The target is an HPr domain-containing protein from Gammaproteobacteria. Its site is a mostly helical surface that combines a hydrophobic patch with polar side chains and exposed backbone, and the binder is a 94-residue minibinder. Nothing here rests on binding measurements: every structure and every effect is a prediction.

Target sequence: MLERDLQITHPLGLHAQASAKVVQTLTPFACQAFLMAKGREVNAKSIMGVMLLAAGPGTTVRARIDGDDEELAMAALVALFEKGF

Starting binder sequence: NPPPTAEDKEMLREIEELAGMYPLGEAREELKRLARHIIAADSPYEKMARAEEFAAVAVKAIKEVLPPEDRPEFKRRLDAILLKYLLYLFRLLQ

A model of the two together, with the target as the first chain:
Amino acid sequence: MLERDLQITHPLGLHAQASAKVVQTLTPFACQAFLMAKGREVNAKSIMGVMLLAAGPGTTVRARIDGDDEELAMAALVALFEKGF
Amino acid sequence: NPPPTAEDKEMLREIEELAGMYPLGEAREELKRLARHIIAADSPYEKMARAEEFAAVAVKAIKEVLPPEDRPEFKRRLDAILLKYLLYLFRLLQ
């Protein structure tokens, strides 16, 4: 199990387009993945869940990834956040 | 407003069919209305914003209206419909 704090740098925050990219990025991995912000926890492979997180610019989002491919999944997610989706 | 694309019409048809299969009460017609509201938007950006509103109503309906036994499958099917449509909209912006 891996946990990491990730920063939202996009000026629109974790909006619908960014949310779709998060889900698309994580769906190929077998691990379980969750995002946490604003007192909510959502399944990172659920588009409705990720959109509802509604994390704004400058928000810290905590990722929790657990499974055999967790390291590759976390690396992909970190890269996506660092490039601003 | 531009006319609905084939992808707009497919998304609406899929949502209307899915909403008709579950005991959503008043939320059924609200979700159908919001799906029509999405396709009526003038741009992919506005359609995406309206999809966020749709998702908020859908999640509330899942938690507050659907019997617990219906929630996993309805959520799974609706997530699939929305993701496919949002990825389509994303391709239009390239």
């Amino acid at each position: 199990m891996l946990e990491r704090d990730l920063q939202i740098t996009h000026p629109l925050g974790l909006h619908a387009q960014a949310s779709a990219k998060v889900v698309q990025t994580l769906t190929p991995f077998a691990c379980q993945a969750f995002l946490m912000a604003k007192g909510r926890e959502v399944n990172a492979k659920s588009i409705m869940g990720v959109m509802l997180l509604a994390a704004g610019p400058g928000t810290t989002v905590r990722a929790r990834i657990d499974g055999d491919d967790e390291e590759l999944a976390m690396a992909a997610l970190v890269a996506l956040f660092e490039k601003g989706f | 407003n531009p006319p609905p694309t084939a992808e707009d019409k497919e998304m609406l048809r899929e949502i209307e069919e899915l909403a008709g299969m579950y005991p959503l009460g008043e939320a059924r017609e609200e979700l159908k209305r919001l799906a029509r509201h999405i396709i009526a938007a003038d741009s992919p950006y506005e359609k995406m914003a309206r999809a966020e509103e749709f998702a908020a109503v859908a999640v509330k309906a899942i938690k507050e209206v659907l019997p617990p036994e219906d929630r996993p499958e309805f959520k799974r099917r609706l997530d699939a419909i929305l993701l496919k449509y949002l990825l389509y909209l994303f391709r239009l912006l390239q």

The starting binder presents its third and fourth helices to the site. Its Ala55, Leu78 and Leu82 gather around the target's Met48, while its Asp79 hydrogen bonds to the target's Ser46 and the backbone of Ile47 and Met48. Further along, binder leucines 83, 86 and 87 cover the target's Ala20, Val23, Gln24, Ile47 and Met51. All mutations are in the binder, and each variant is built from and compared with the best design so far, initially this one.

With leucine in place of Lys75 and tryptophan in place of Leu86, the predicted verdict on binding is much worse. No reliable complex emerges. Leu86 normally fits against the target's Ile47 and Met51, where an indole ring may be too bulky, while Lys75 only grazes the target's Ser46 and Met48. Either mutation could be responsible.

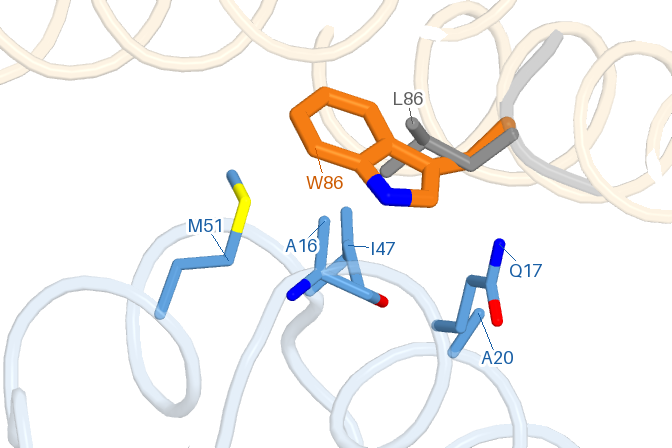
Tryptophan in place of Leu86 near the target's Ala16, Gln17, Ala20, Ile47 and Met51, with the old side chain gray, the new one orange and target residues blue. Only one of the repeated predictions is pictured each time, with dashes for its possible hydrogen bonds; a bond that most other predictions lack is treated as absent in the text.

The outcome of aspartate in place of Glu52 and tyrosine in place of Lys75 is a large loss in predicted binding. Glu52 hydrogen bonds to the backbone of the target's Ala16, and aspartate, one carbon shorter, loses that bond. The tyrosine gains hydrogen bonds to the target's Ser46 and Gly49 backbone, but packing against its Ala16, Ala20 and Met51 thins elsewhere, suggesting that the binder sits less snugly.

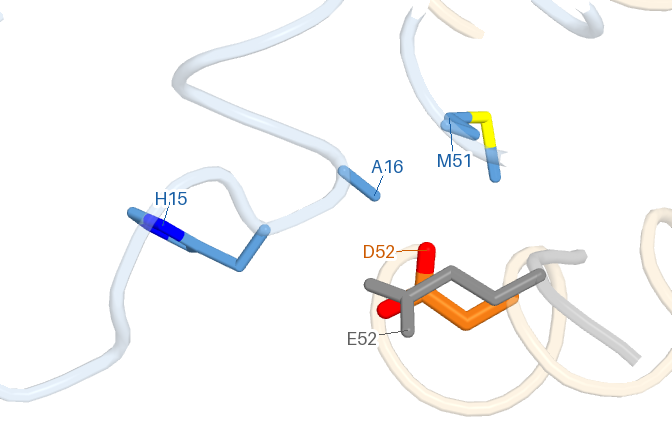
Aspartate in place of Glu52, with the target's His15, Ala16 and Met51.

What happens with threonine in place of Ala58 and threonine in place of Asp79 is that predicted binding falls sharply. The binder has no dependable placement. Ala58 hardly reaches the target, but Asp79 engages the target's Ser46 and the backbone just after it. A carboxylate suits the exposed amide groups at the start of a helix, and a short, neutral threonine is probably a poor substitute.

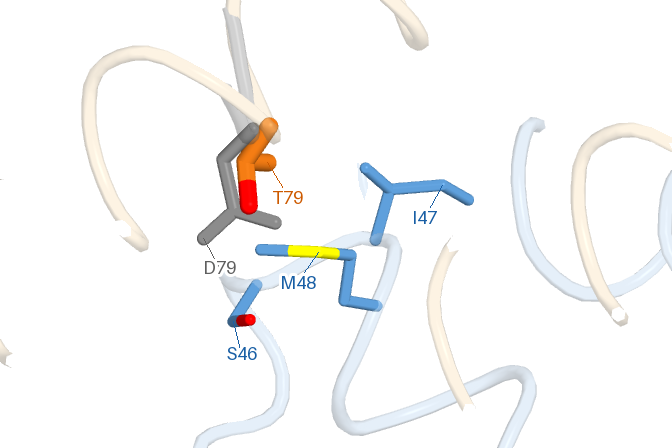
Threonine in place of Asp79, laid onto the earlier design's pose beside the target's Ser46, Ile47 and Met48.

In the variant with arginine in place of Ala55 and phenylalanine in place of Leu82, the modelled association is far weaker, and its geometry is uncertain. Both original residues lie against the target's Met48. Enlarging them together may crowd it, and arginine also brings a charge into greasy surroundings.

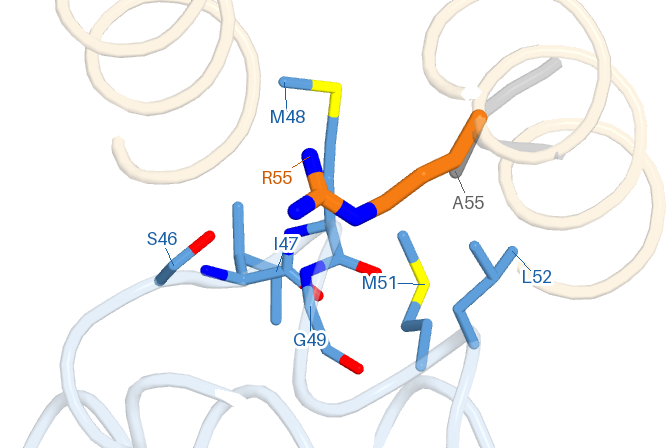
Arginine in place of Ala55, overlaid on the earlier pose with the target's Ser46, Ile47, Met48, Gly49, Met51 and Leu52.

For proline in place of Ala56 and aspartate in place of Phe90, the computed verdict is improved binding. Proline packs against the target's Leu52, which alanine only brushed, and the binder's Ala55 gains contact with the target's Met51. In the loop after the fourth helix, Phe90 rested on the target's Gln17 and Lys21; aspartate hydrogen bonds to the first and forms a salt bridge with the second. Both mutations plausibly help, and both carry forward in the new best design so far.

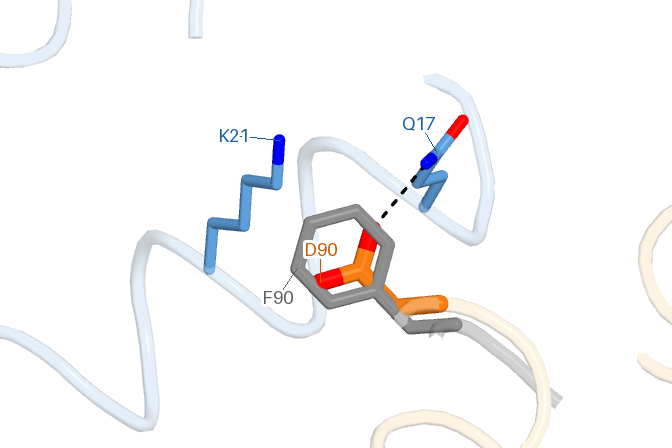
Aspartate in place of Phe90, with the target's Gln17 and Lys21.

Alanine in place of Leu87 and tryptophan in place of Asp90 bring a large loss in predicted engagement. Leucine covered the target's Ala20 and Gln24, whereas alanine scarcely reaches Gln24. Tryptophan lies against the target's Gln17 and Lys21 without the hydrogen bond or salt bridge. The variant thus gives up both packing and polar pairing, and their costs cannot be separated.

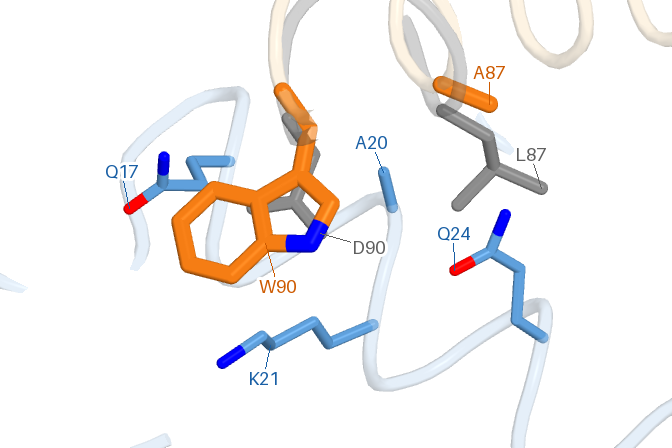
Tryptophan in place of Asp90 and alanine in place of Leu87, with the target's Gln17, Ala20, Lys21 and Gln24.

Given isoleucine in place of Ala58 and serine in place of Asp79, expected binding goes down steeply. Isoleucine reaches the target's Met48, but serine loses the hydrogen bonds to its Ser46, Ile47 and Met48. The binder's Ala55 and Pro56 also lose packing. As with threonine, a small hydroxyl seems unable to replace the carboxylate, although both of those variants also enlarge residue 58.

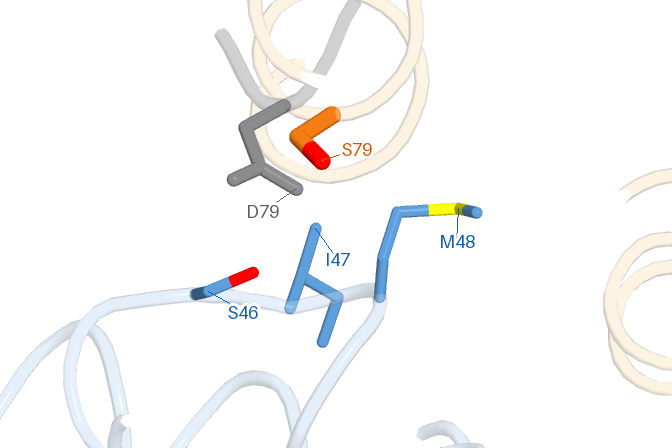
Serine in place of Asp79, with the target's Ser46, Ile47 and Met48.

With glutamate in place of Lys63 and glutamate in place of Asp70, the predicted association is about as strong as in the best design so far. Neither position touches the target consistently, which probably explains why even a charge reversal is tolerated. The binder's Lys75 picks up a hydrogen bond to the target's Ser46 without evident benefit, and the mutations are not kept.

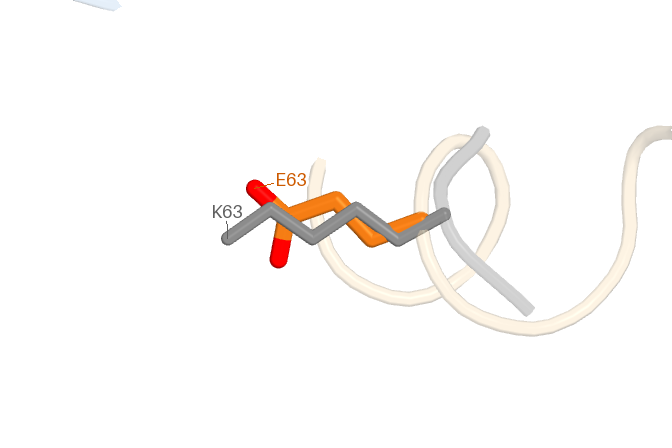
Glutamate in place of Lys63, with no target residue close enough to draw.

The verdict on tyrosine in place of Lys75 and glutamine in place of Leu82 is worse predicted binding. Tyrosine again hydrogen bonds to the target's Ser46 and Gly49 backbone. The polar glutamine, however, abandons leucine's contact with the target's Met48, and packing on its Ile47 and Ala20 slips elsewhere. New hydrogen bonds at the rim apparently fail to repay the lost hydrophobic contact.

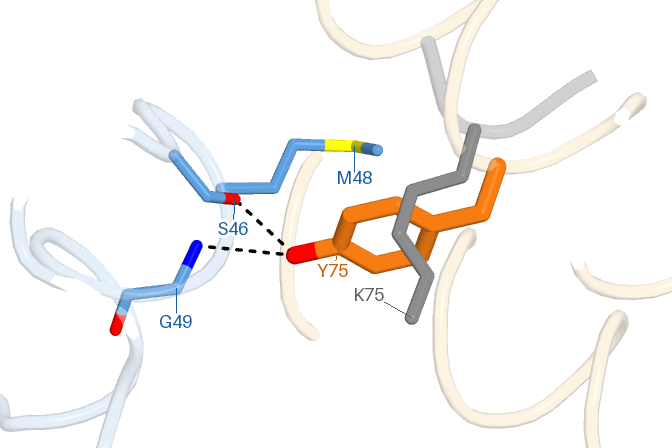
Tyrosine in place of Lys75, with the target's Ser46, Met48 and Gly49.

The outcome of isoleucine in place of Ala55 and phenylalanine in place of Val59 is essentially no change in modelled engagement. Isoleucine touches the target's Met48, Met51 and Leu52, as alanine did, and phenylalanine adds Met48 to valine's contact with Leu52. The binder's Glu52 gains the target's Met51, but its Pro56 loses Leu52. Moderate hydrophobic bulk seems to fit here without helping, and neither mutation is retained.

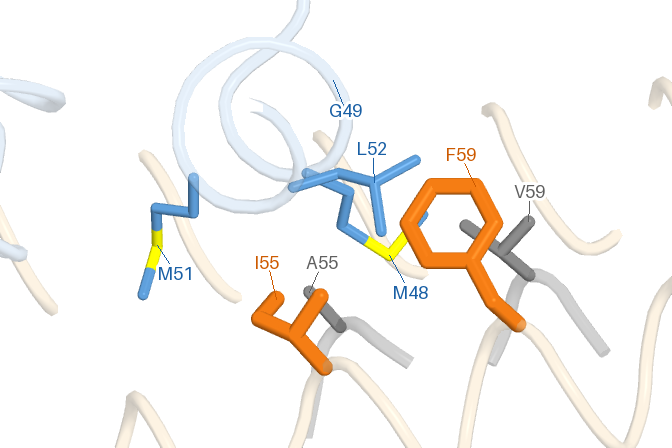
Isoleucine in place of Ala55 and phenylalanine in place of Val59, with the target's Met48, Gly49, Met51 and Leu52.

With glutamate in place of Asp79 and proline in place of Asp90, predicted binding goes up. Glutamate preserves the hydrogen bonds to the target's Ser46 and the Ile47 and Met48 backbone, and its longer chain also packs against Met48. Elsewhere, the binder's Val59 reaches the target's Met48, Lys75 bonds to Ser46, and Leu86 meets Ala16.

Proline gives up the hydrogen bond to the target's Gln17 and the salt bridge to Lys21, so that pairing is dispensable in this setting. The gain may come from glutamate's reach, a stiffer loop, or both. This becomes the best design so far, carrying Pro56, Glu79 and Pro90.

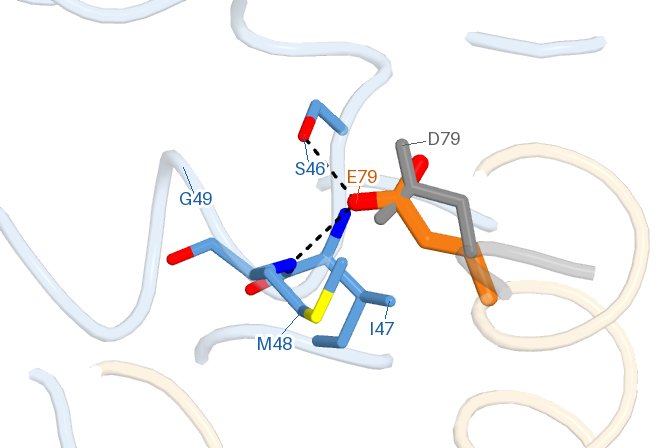
Glutamate in place of Asp79, with the target's Ser46, Ile47, Met48 and Gly49.

In the variant with tryptophan in place of Leu83 and tyrosine in place of Leu92, the computed association is far weaker, with no trustworthy docking arrangement. Leu83 nestles against the target's Ala20 and Val23, and Leu92 against its Leu12. A large ring facing the target's helix may hold the proteins apart, though the tyrosine could also contribute.

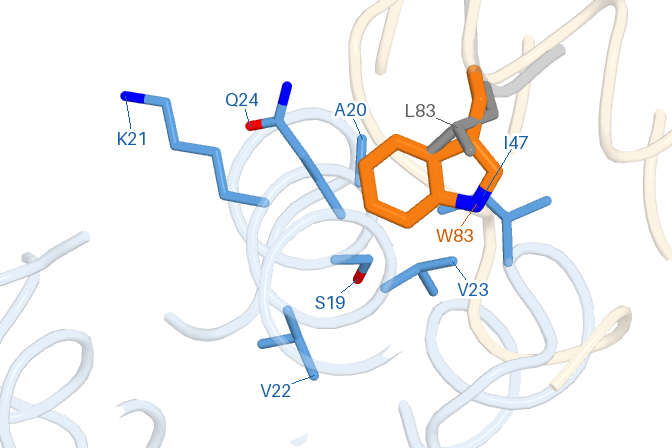
Tryptophan in place of Leu83, laid onto the earlier pose beside target residues Ser19 through Gln24 and Ile47.

For lysine in place of Glu52 together with tryptophan in place of Leu83, the predicted verdict is much worse binding. Again no convincing complex forms. Glu52 lies against the target's His15 and Ala16 and bonds to the Ala16 backbone, where lysine cannot serve as an acceptor. Since tryptophan also features in the previous loss, the cost of the charge reversal itself is unclear.

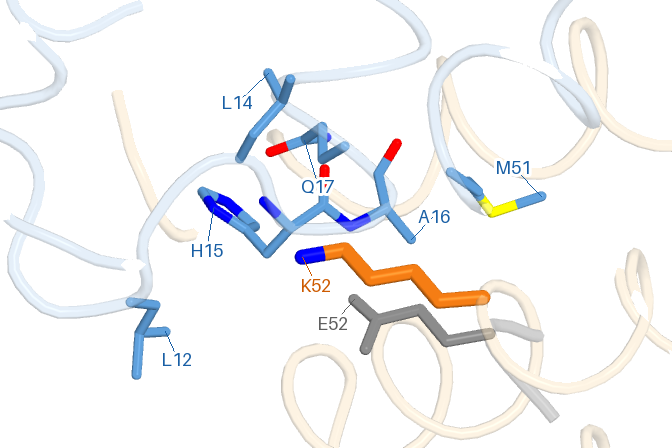
Lysine in place of Glu52, overlaid on the earlier pose with the target's Leu12, Leu14, His15, Ala16, Gln17 and Met51.

Methionine in place of Lys75 and phenylalanine in place of Leu82 produce a loss in expected engagement. Methionine trades the hydrogen bond to the target's Ser46 for packing on its Met48, which phenylalanine touches just as leucine did. The missing bond or the ring's shape may matter. Every variant that replaces either residue fares worse, although always with a second mutation present.

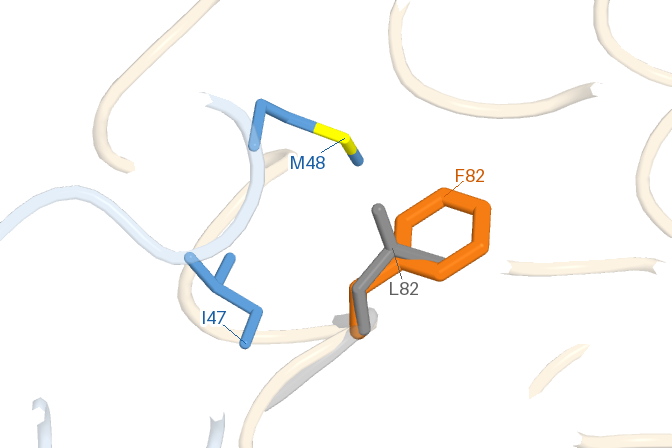
Phenylalanine in place of Leu82, with the target's Ile47 and Met48.

What happens with tyrosine in place of Ala55 and isoleucine in place of Pro56 is that predicted binding drops heavily. The binder finds no well-defined position. The original pair fits closely against the target's Met48, Met51 and Leu52. Position 55 accepted isoleucine earlier, so tyrosine, like arginine, may exceed the available room, though losing proline could matter too.

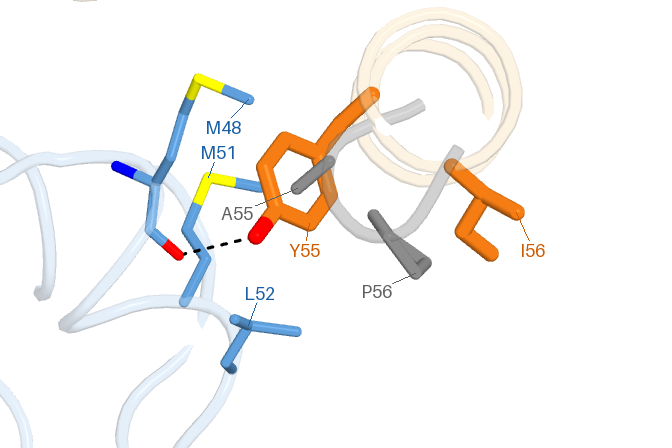
Tyrosine in place of Ala55 and isoleucine in place of Pro56, with the target's Met48, Met51 and Leu52.

With methionine in place of Glu79 and phenylalanine in place of Leu83, the modelled association is far weaker, and no credible complex results. Methionine has roughly glutamate's length but cannot reproduce its hydrogen bonds around the target's Ser46. Phenylalanine again sets a ring opposite the target's Ala20 and Val23. Both explanations agree with the earlier variants at these positions.

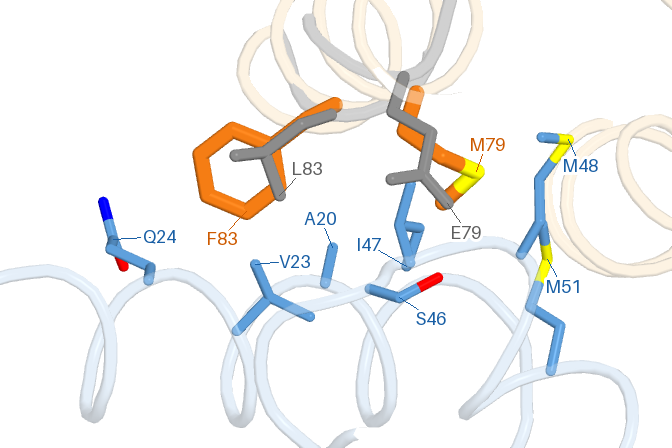
Methionine in place of Glu79 and phenylalanine in place of Leu83, laid onto the earlier pose with the target's Ala20, Val23, Gln24, Ser46, Ile47, Met48 and Met51.

The verdict on serine in place of Thr5 and glutamate in place of Asp70 is that predicted binding holds about steady. These are conservative swaps at positions with no lasting target contact before or after, and neither is carried forward.

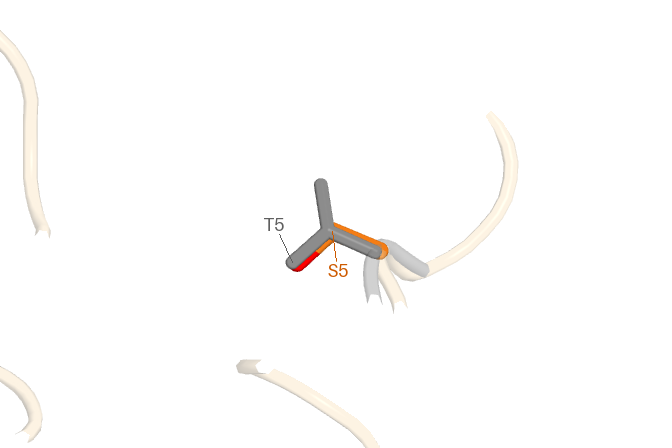
Serine in place of Thr5, with no target residue near enough to draw.

The best design overall has proline in place of Ala56, glutamate in place of Asp79 and proline in place of Phe90. Its interface is modelled with confidence, and its predicted binding is far better than that of the starting design.

Final binder sequence: NPPPTAEDKEMLREIEELAGMYPLGEAREELKRLARHIIAADSPYEKMARAEEFAPVAVKAIKEVLPPEDRPEFKRRLEAILLKYLLYLPRLLQ

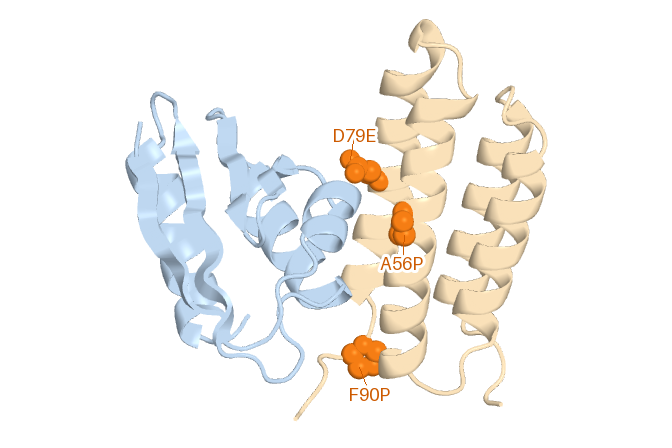
The whole final complex, with the target pale blue, the binder pale orange and side chains that differ from the start as orange spheres.

The predictions favor a binder with carboxylates placed against the target's exposed backbone. Position 79 needs an acid, glutamate in the best design, to engage the target's Ser46, Ile47 and Met48. Glu52 does a similar job at the target's Ala16, and Lys75 is best left beside the target's Ser46.

Around these polar anchors, the predictions favor compact hydrophobic side chains. The binder's Ala55, Pro56, Val59, Leu78 and Leu82 enclose the target's Met48, Met51 and Leu52, while leucines 83, 86 and 87 cover its Ile47 and the helix bearing Ala20. Binder position 90 accommodates either aspartate or proline.

The changes to avoid are removing the acid at 79, shortening or reversing the one at 52, trimming Leu87, making 82 polar or aromatic, putting arginine or tyrosine at 55, and introducing large rings at 83 or 86. Because the mutations come in pairs, each of these preferences is an inference, best supported at positions 79 and 83, where several variants agree.